# Fitting a nanobody to UPF0250 protein MOY_02974

The site considered here on UPF0250 protein MOY_02974 poses a problem of mixed chemistry. Its strands carry methionine and valine alongside lysine and arginine, while nearby helices add both oily and charged groups. A binder must cover the nonpolar surface without leaving polar groups cut off from water and short of partners.

Target sequence: MKKDAKKGLRDLRQPAAPPTPKITFPCDYSLKVVGDAAEDFAACVCQVIHRHAPGFDESLIQVVDSRNGRFQSVRIVIKATGEQQLSQLFDALKATGRVHMVV

Starting nanobody sequence: QLQLVESGGGLVQAGGSMRLSCAASGSISGYVVGWHRQAPGKQRELVAAIYDEITYYDDSVKGRFTISRDNTKNTVYLQMNSLKVEDTAVYYCARSERPYPPFPDYWGQGTQVTVSS

Co-folded model of the target and the binder:
Amino acid sequence: MKKDAKKGLRDLRQPAAPPTPKITFPCDYSLKVVGDAAEDFAACVCQVIHRHAPGFDESLIQVVDSRNGRFQSVRIVIKATGEQQLSQLFDALKATGRVHMVV
Amino acid sequence: QLQLVESGGGLVQAGGSMRLSCAASGSISGYVVGWHRQAPGKQRELVAAIYDEITYYDDSVKGRFTISRDNTKNTVYLQMNSLKVEDTAVYYCARSERPYPPFPDYWGQGTQVTVSS
Repeated sequence: MKKDAKKGLRDLRQPAAPPTPKITFPCDYSLKVVGDAAEDFAACVCQVIHRHAPGFDESLIQVVDSRNGRFQSVRIVIKATGEQQLSQLFDALKATGRVHMVV
Repeated sequence: QLQLVESGGGLVQAGGSMRLSCAASGSISGYVVGWHRQAPGKQRELVAAIYDEITYYDDSVKGRFTISRDNTKNTVYLQMNSLKVEDTAVYYCARSERPYPPFPDYWGQGTQVTVSS
């Protein structure tokens, strides 16, 4: 298999990466925010999300512990309005210093 | 450009086990790598993800699937145990160029997993 980078011929050179589903904004977007388990972790996450995606329904938030209890995921559905909004939200979540991964 | 090649799929009886591999042509360290699956007629969904030592699992596979990686081989694995018919899907490996995965930049071709009862 060739490993060289090839600009301008992406479809001819790559193994057929499947087409990703097209996302049309605005839409409902499911987020899973993973960090160290703590009693205030969900509140920390929600404060950031409220600033960047106001109007989400906090009553629908799910908090799920990892298998061994070291991590929590906060599962939230937001109204996504564009890639820039999502990028800014994710940067703000990481800037808390408490978020390891957003999936 | 980074290439991802999945292997290890096939036919398996319910209750069985299978291990998928995703060989990357470049580094996976410092990136989020995930396994996604798409069952017939359903949308592609994240199954498991790994970032350094941190893992995430969908509720439907927690306790049955284990994601792991070998940075020296640039390979990510998905160990699937106690397989169920509803696990039948095409499984895709994906890595994001950015540190957050809603827009993975690289996808493999997928490997079919079929679980028969």

Residues are numbered sequentially along each chain, without an antibody numbering scheme. All structures and outcomes are computed predictions, with no experimental confirmation. Each mutant is made from, and ranked against, the parent sequence, meaning the best design so far.

## CDR2 and CDR3 against the strands and helices

The first mutant carries A49E in CDR2, where the binder's alanine only grazes target M101 and V103. Predicted binding deteriorates sharply versus the parent sequence. The mutant has no reliable modelled pose, so its contacts are unknown. A likely cause is that glutamate brings extra length and a charge against nonpolar side chains.

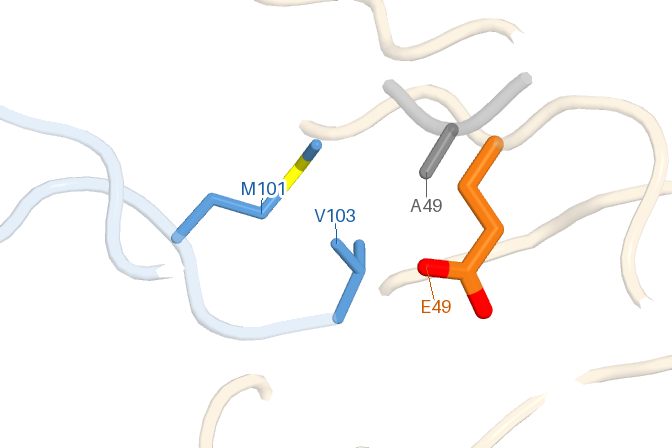
A49E beside target M101 and V103, with the old side chain gray, the new one orange and target residues blue. Dashes in these pictures mark polar contacts in a single prediction; the text counts only contacts that most of the models share.

F103L changes a CDR3 phenylalanine that rests on target I23 and L86. All told, the mutant is predicted to bind about as well as the parent sequence. Leucine keeps the contact with target I23 but lets go of L86, suggesting that the aromatic ring is dispensable.

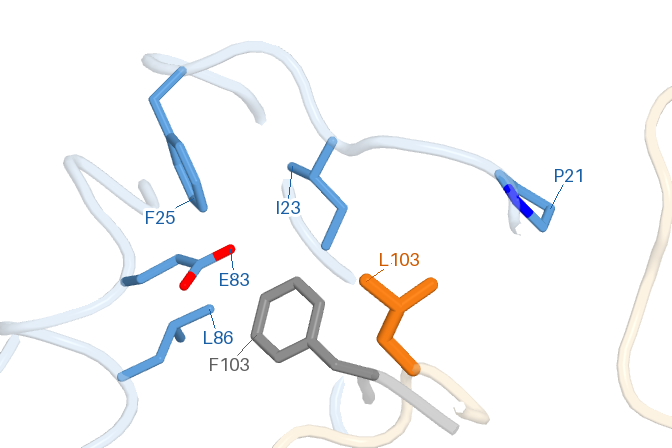
F103L with target P21, I23, F25, E83 and L86.

A49T puts threonine in place of the binder alanine lying just off target M101 and V103. Its computed binding parallels that of the parent sequence. Threonine settles against target M101, which also gains binder P99 and Y100 as neighbours while losing binder V32. There seems to be room for a small, uncharged branch.

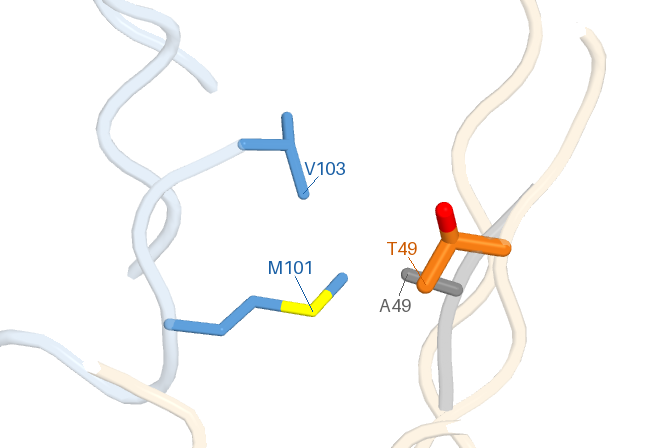
A49T beside target M101 and V103.

The next mutant combines V32M in CDR1 with P101L in CDR3. Binder V32 lies against target M101, and binder P101 brushes target V102. Against the parent sequence, the pair ties on predicted affinity. The methionine spans target M101 and V103, the leucine meets target F90, and binder R98 forms a salt bridge with target D91. Added contacts need not make a better design.

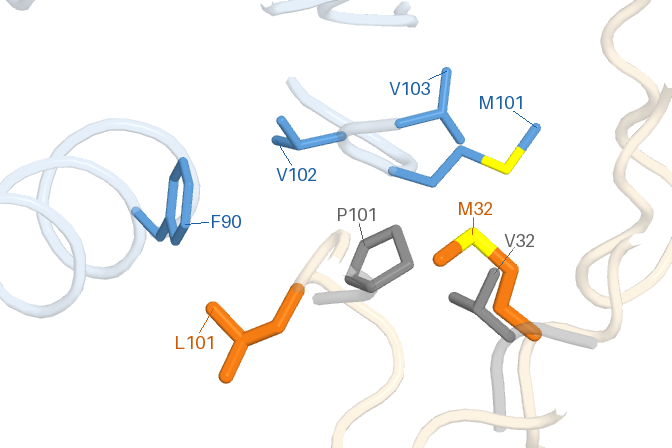
V32M and P101L with target F90, M101, V102 and V103.

Y56T replaces a CDR2 tyrosine that lies across target K32, S73, R75 and V103. With this change, modelled binding appears unaffected. Threonine hydrogen bonds to target K32 and touches target M101, while the backbone of binder Y57 also bonds to that lysine. These polar links may compensate for the lost ring.

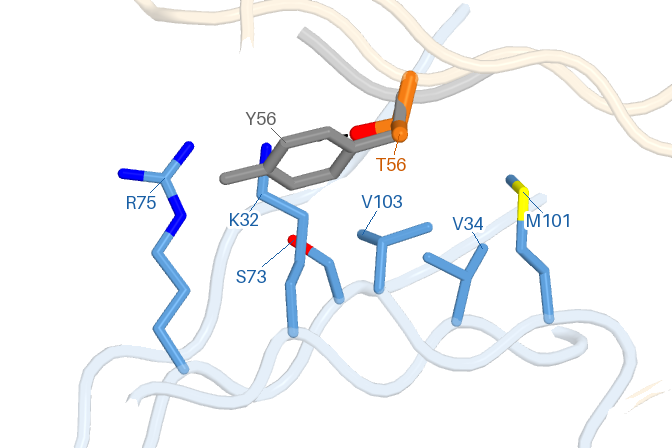
Y56T with target K32, V34, S73, R75, M101 and V103.

Next door, T55A trims a binder threonine that has only glancing contact with target M101. In the computed comparison, it looks like a wash. Alanine is similarly peripheral, and the gain of a salt bridge from binder R98 to target D91 may offset a lost hydrogen bond from binder K62 to the backbone of target D65.

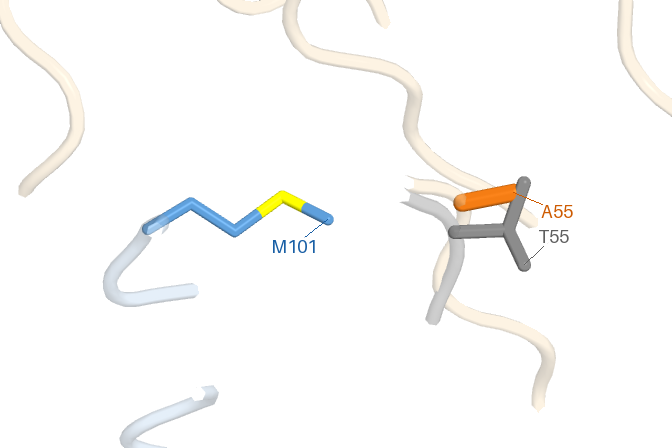
T55A beside target M101.

Y51L alters a CDR2 tyrosine that skims target H100 and M101. Predicted binding holds steady versus the parent sequence. Leucine sits more closely against target M101, but the exchange seems to matter little.

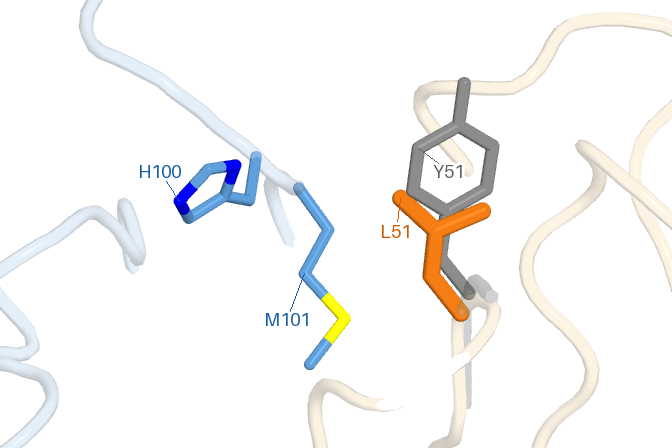
Y51L beside target H100 and M101.

P102I replaces the CDR3 proline that nestles against target Y29 and F90. Overall, this mutant is expected to bind the target about as strongly as before. The pose shifts, leaving isoleucine in faint contact with target Y29 and V103. Binder Y51, E53 and I54 gain contacts while V32, L46 and Y56 lose some, a trade that appears to balance.

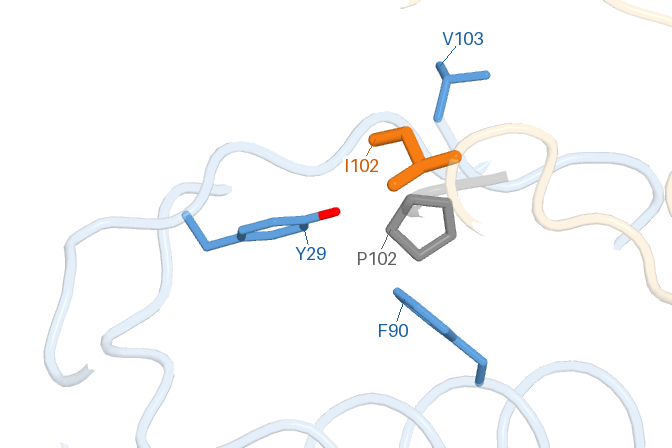
P102I with target Y29, F90 and V103.

Y51A removes the binder ring at the fringe of target H100 and M101. The mutant's computed binding matches that of the parent sequence. Alanine hardly reaches target M101, which binder I54 now touches. Together with Y51L, this suggests that position 51 is fairly indifferent to size.

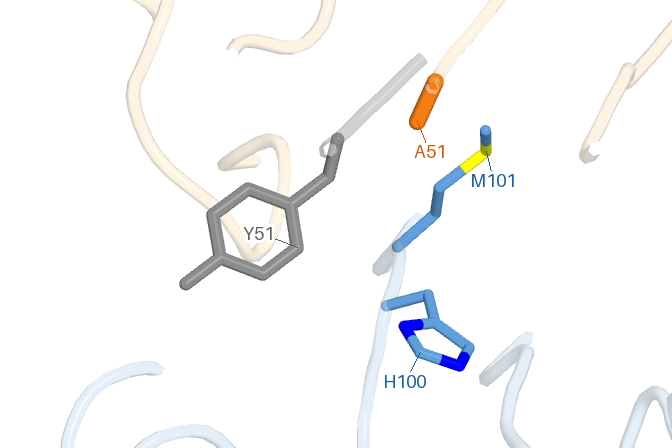
Y51A beside target H100 and M101.

Y100D and F103S change CDR3 together, at binder Y100, which leans on target F90, and binder F103, which covers target I23 and L86. Against the parent sequence, the mutant loses on predicted affinity. It cannot be placed on the target with confidence. Trading both rings for small polar groups plausibly removes too much nonpolar contact, although neither change can be blamed alone.

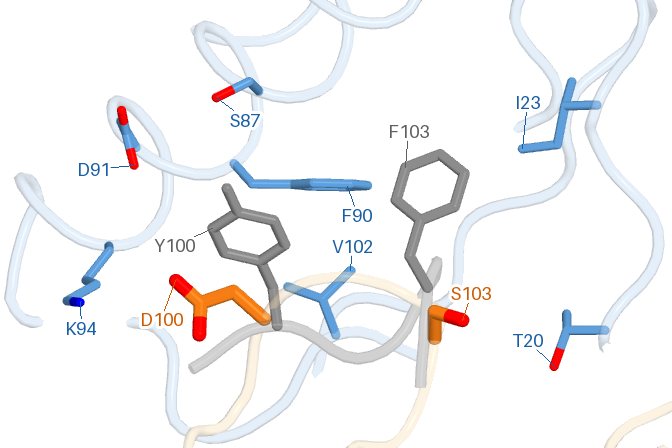
Y100D and F103S with target T20, I23, S87, F90, D91, K94 and V102.

A49W substitutes tryptophan for the CDR2 alanine that lightly meets target M101 and V103. In its presence, modelled binding appears greatly diminished. No dependable pose emerges. Since threonine is tolerated while glutamate and tryptophan are not, limited space is the simplest inference, with charge perhaps an added burden for glutamate.

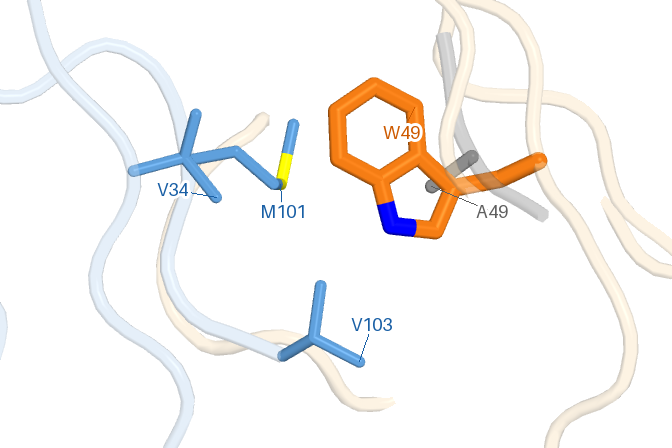
A49W with target V34, M101 and V103.

Y56R returns to the binder tyrosine spread over target K32, S73, R75 and V103. Checked computationally, it looks like a major downgrade. The placement is too uncertain to give contacts, but arginine would bring positive charge close to target K32 and R75. Repulsion would explain why neutral threonine is accepted here and arginine is not. The starting design remains the parent sequence.

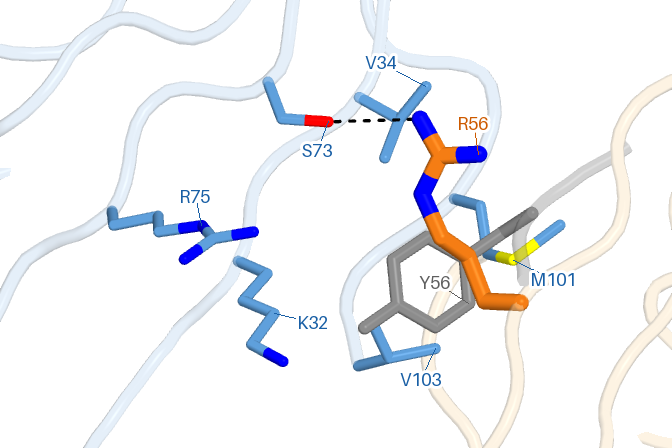
Y56R with target K32, V34, S73, R75, M101 and V103.

## CDR3 and the target's C-terminal strand

P102Y places tyrosine where the binder's proline contacts target Y29 and F90. Predicted binding improves over the parent sequence, and the change is carried forward. In a shifted pose, binder Y102 lies against target V103 and makes a backbone-to-backbone hydrogen bond with target V102. Binder Y100 leaves target F90 and bonds to the backbone of target V99, while framework T66 bonds to target R67.

Proline lacks a backbone NH, so replacing it may permit pairing with the strand. Isoleucine also supplies an NH and brings no gain, however, so the tyrosine side chain probably matters too.

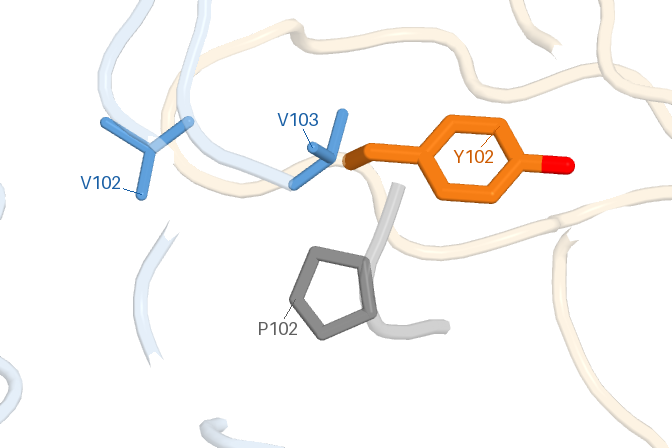
P102Y with target V102 and V103, the old binder laid onto the new pose.

D105Y changes a CDR3 aspartate that has no lasting contact with the target. On balance, the mutant is predicted to bind more weakly than the new parent sequence. The tyrosine only brushes target T20. Elsewhere, binder Y100 loses its hydrogen bond to target V99, and binder K62 approaches the like charge of target R75, so the cost may be indirect.

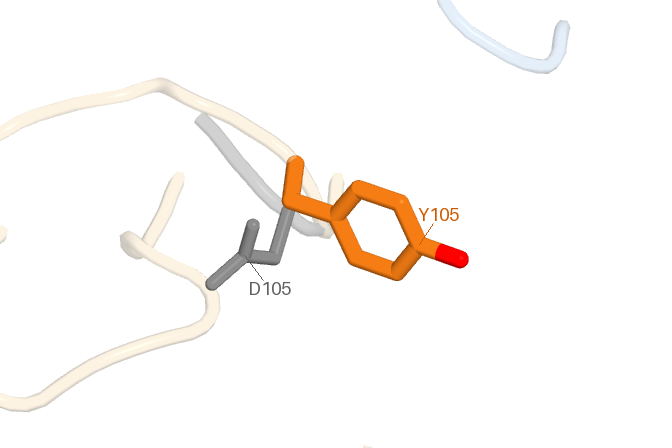
D105Y, with the old binder laid onto the new pose and no target residue near enough to draw.

Y100W replaces a binder tyrosine that now touches target K94, V99, H100 and M101 and hydrogen bonds to the V99 backbone. Its computed binding underperforms the parent sequence, and tyrosine stays. Tryptophan keeps those neighbours and adds target V102, but lacks the hydrogen bond, while binder P101 loses its hold on V102. In this pose, a well-placed polar group may be worth more than a larger ring.

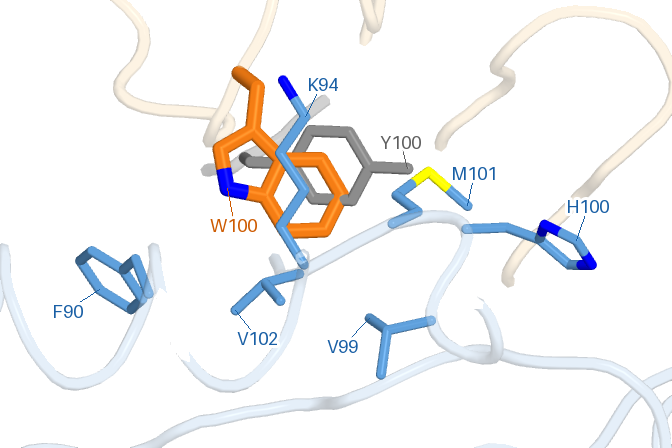
Y100W with target F90, K94, V99, H100, M101 and V102.

## CDR3 between strand and helix

P99F and D105E are introduced together. Binder P99 rests on target M101 and shares a backbone hydrogen bond with target V102, whereas binder D105 has no regular partner. Against the parent sequence, the mutant wins on predicted affinity, and both changes are kept.

The pose shifts again, with binder F99 against target K94 and V99, and binder R98 hydrogen bonding to the backbones of target H100 and V102. The bonds from binder F65 and T66 to target R67 are lost. Phenylalanine plausibly suits the valine and the hydrocarbon stem of the lysine, while binder E105 finds no stable contact. Neither change is tested alone, so the credit cannot be divided.

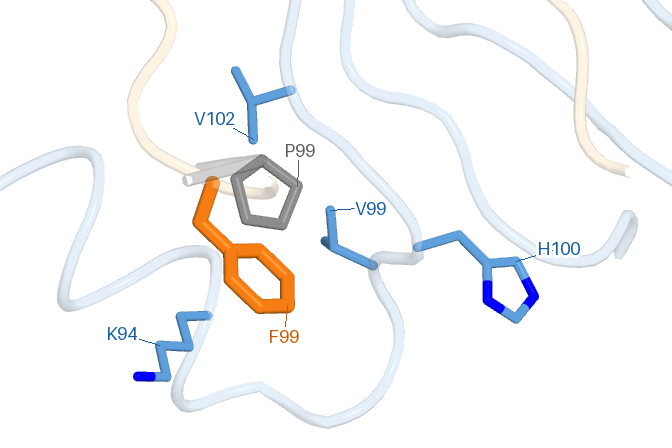
P99F with target K94, V99, H100 and V102, the old binder laid onto the new pose.

F103G removes the side chain of a binder phenylalanine that, in the current pose, lies against target E83. With glycine present, modelled binding appears enhanced, and this mutant becomes the parent sequence. Glycine itself makes no persistent contact. Binder P101 now reaches target L86 and hydrogen bonds through its backbone to target Y29, while binder Y100 gives up target F90 and D91. Removing a ring from beside a carboxylate, and freeing the backbone, may let the loop settle more favorably.

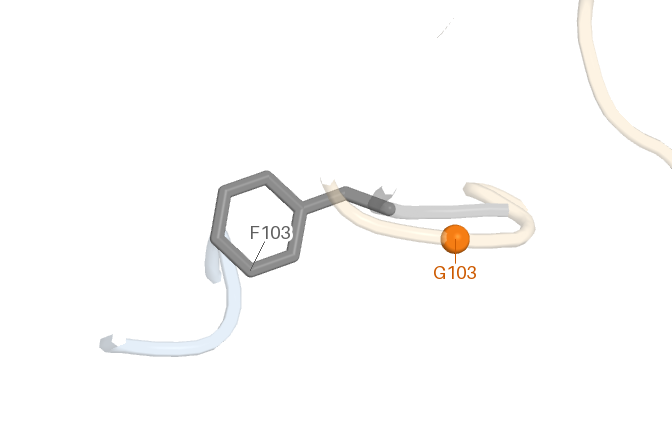
F103G, with the old binder laid onto the new pose and no target residue near enough to draw.

## The interface as a whole

The best design of the series carries P99F, P102Y, F103G and D105E. Its predicted binding ranks far above that of the start, and its interface is modelled with confidence.

Final nanobody sequence: QLQLVESGGGLVQAGGSMRLSCAASGSISGYVVGWHRQAPGKQRELVAAIYDEITYYDDSVKGRFTISRDNTKNTVYLQMNSLKVEDTAVYYCARSERFYPYGPEYWGQGTQVTVSS

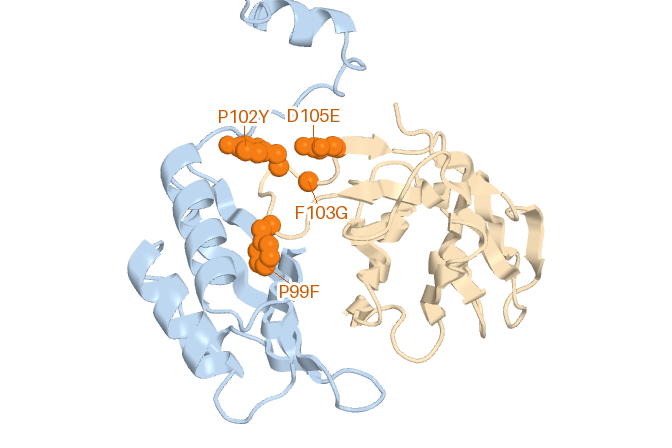
The whole final complex, with the target pale blue, the binder pale orange and side chains that differ from the start as orange spheres.

On the target's strands, the predictions favor nonpolar cover bordered by polar links. Binder V32 and L46 cover target M101 and V103, binder I54 meets target F71 and H100, and binder Y56 spans the patch around target K32 and R75. Binder D59 forms a salt bridge with target R75, while binder K62 and T66 hydrogen bond to target D65 and R67. Binder position 49 is best kept small and uncharged, and position 56 neutral, whereas positions 51 and 55 tolerate trimming.

In CDR3, they favor a loop that pairs with the target's backbone and sets rings against the surrounding surface. Binder R98 supplies the pairing at target V102, binder F99 covers target K94 and V99, binder P101 fits against target L86 and F90, and binder Y102 reaches target T20, I23 and E83. In this arrangement, glycine is preferred to phenylalanine at binder position 103.

The predictions disfavor long or bulky side chains at binder position 49 and positive charge at 56. In the poses where they are tried, tryptophan at 100, tyrosine at 105, and small polar residues at 100 and 103 together also fare worse. Because CDR3 changes partners as the pose shifts, each of its preferences should be read in the context of the surrounding sequence.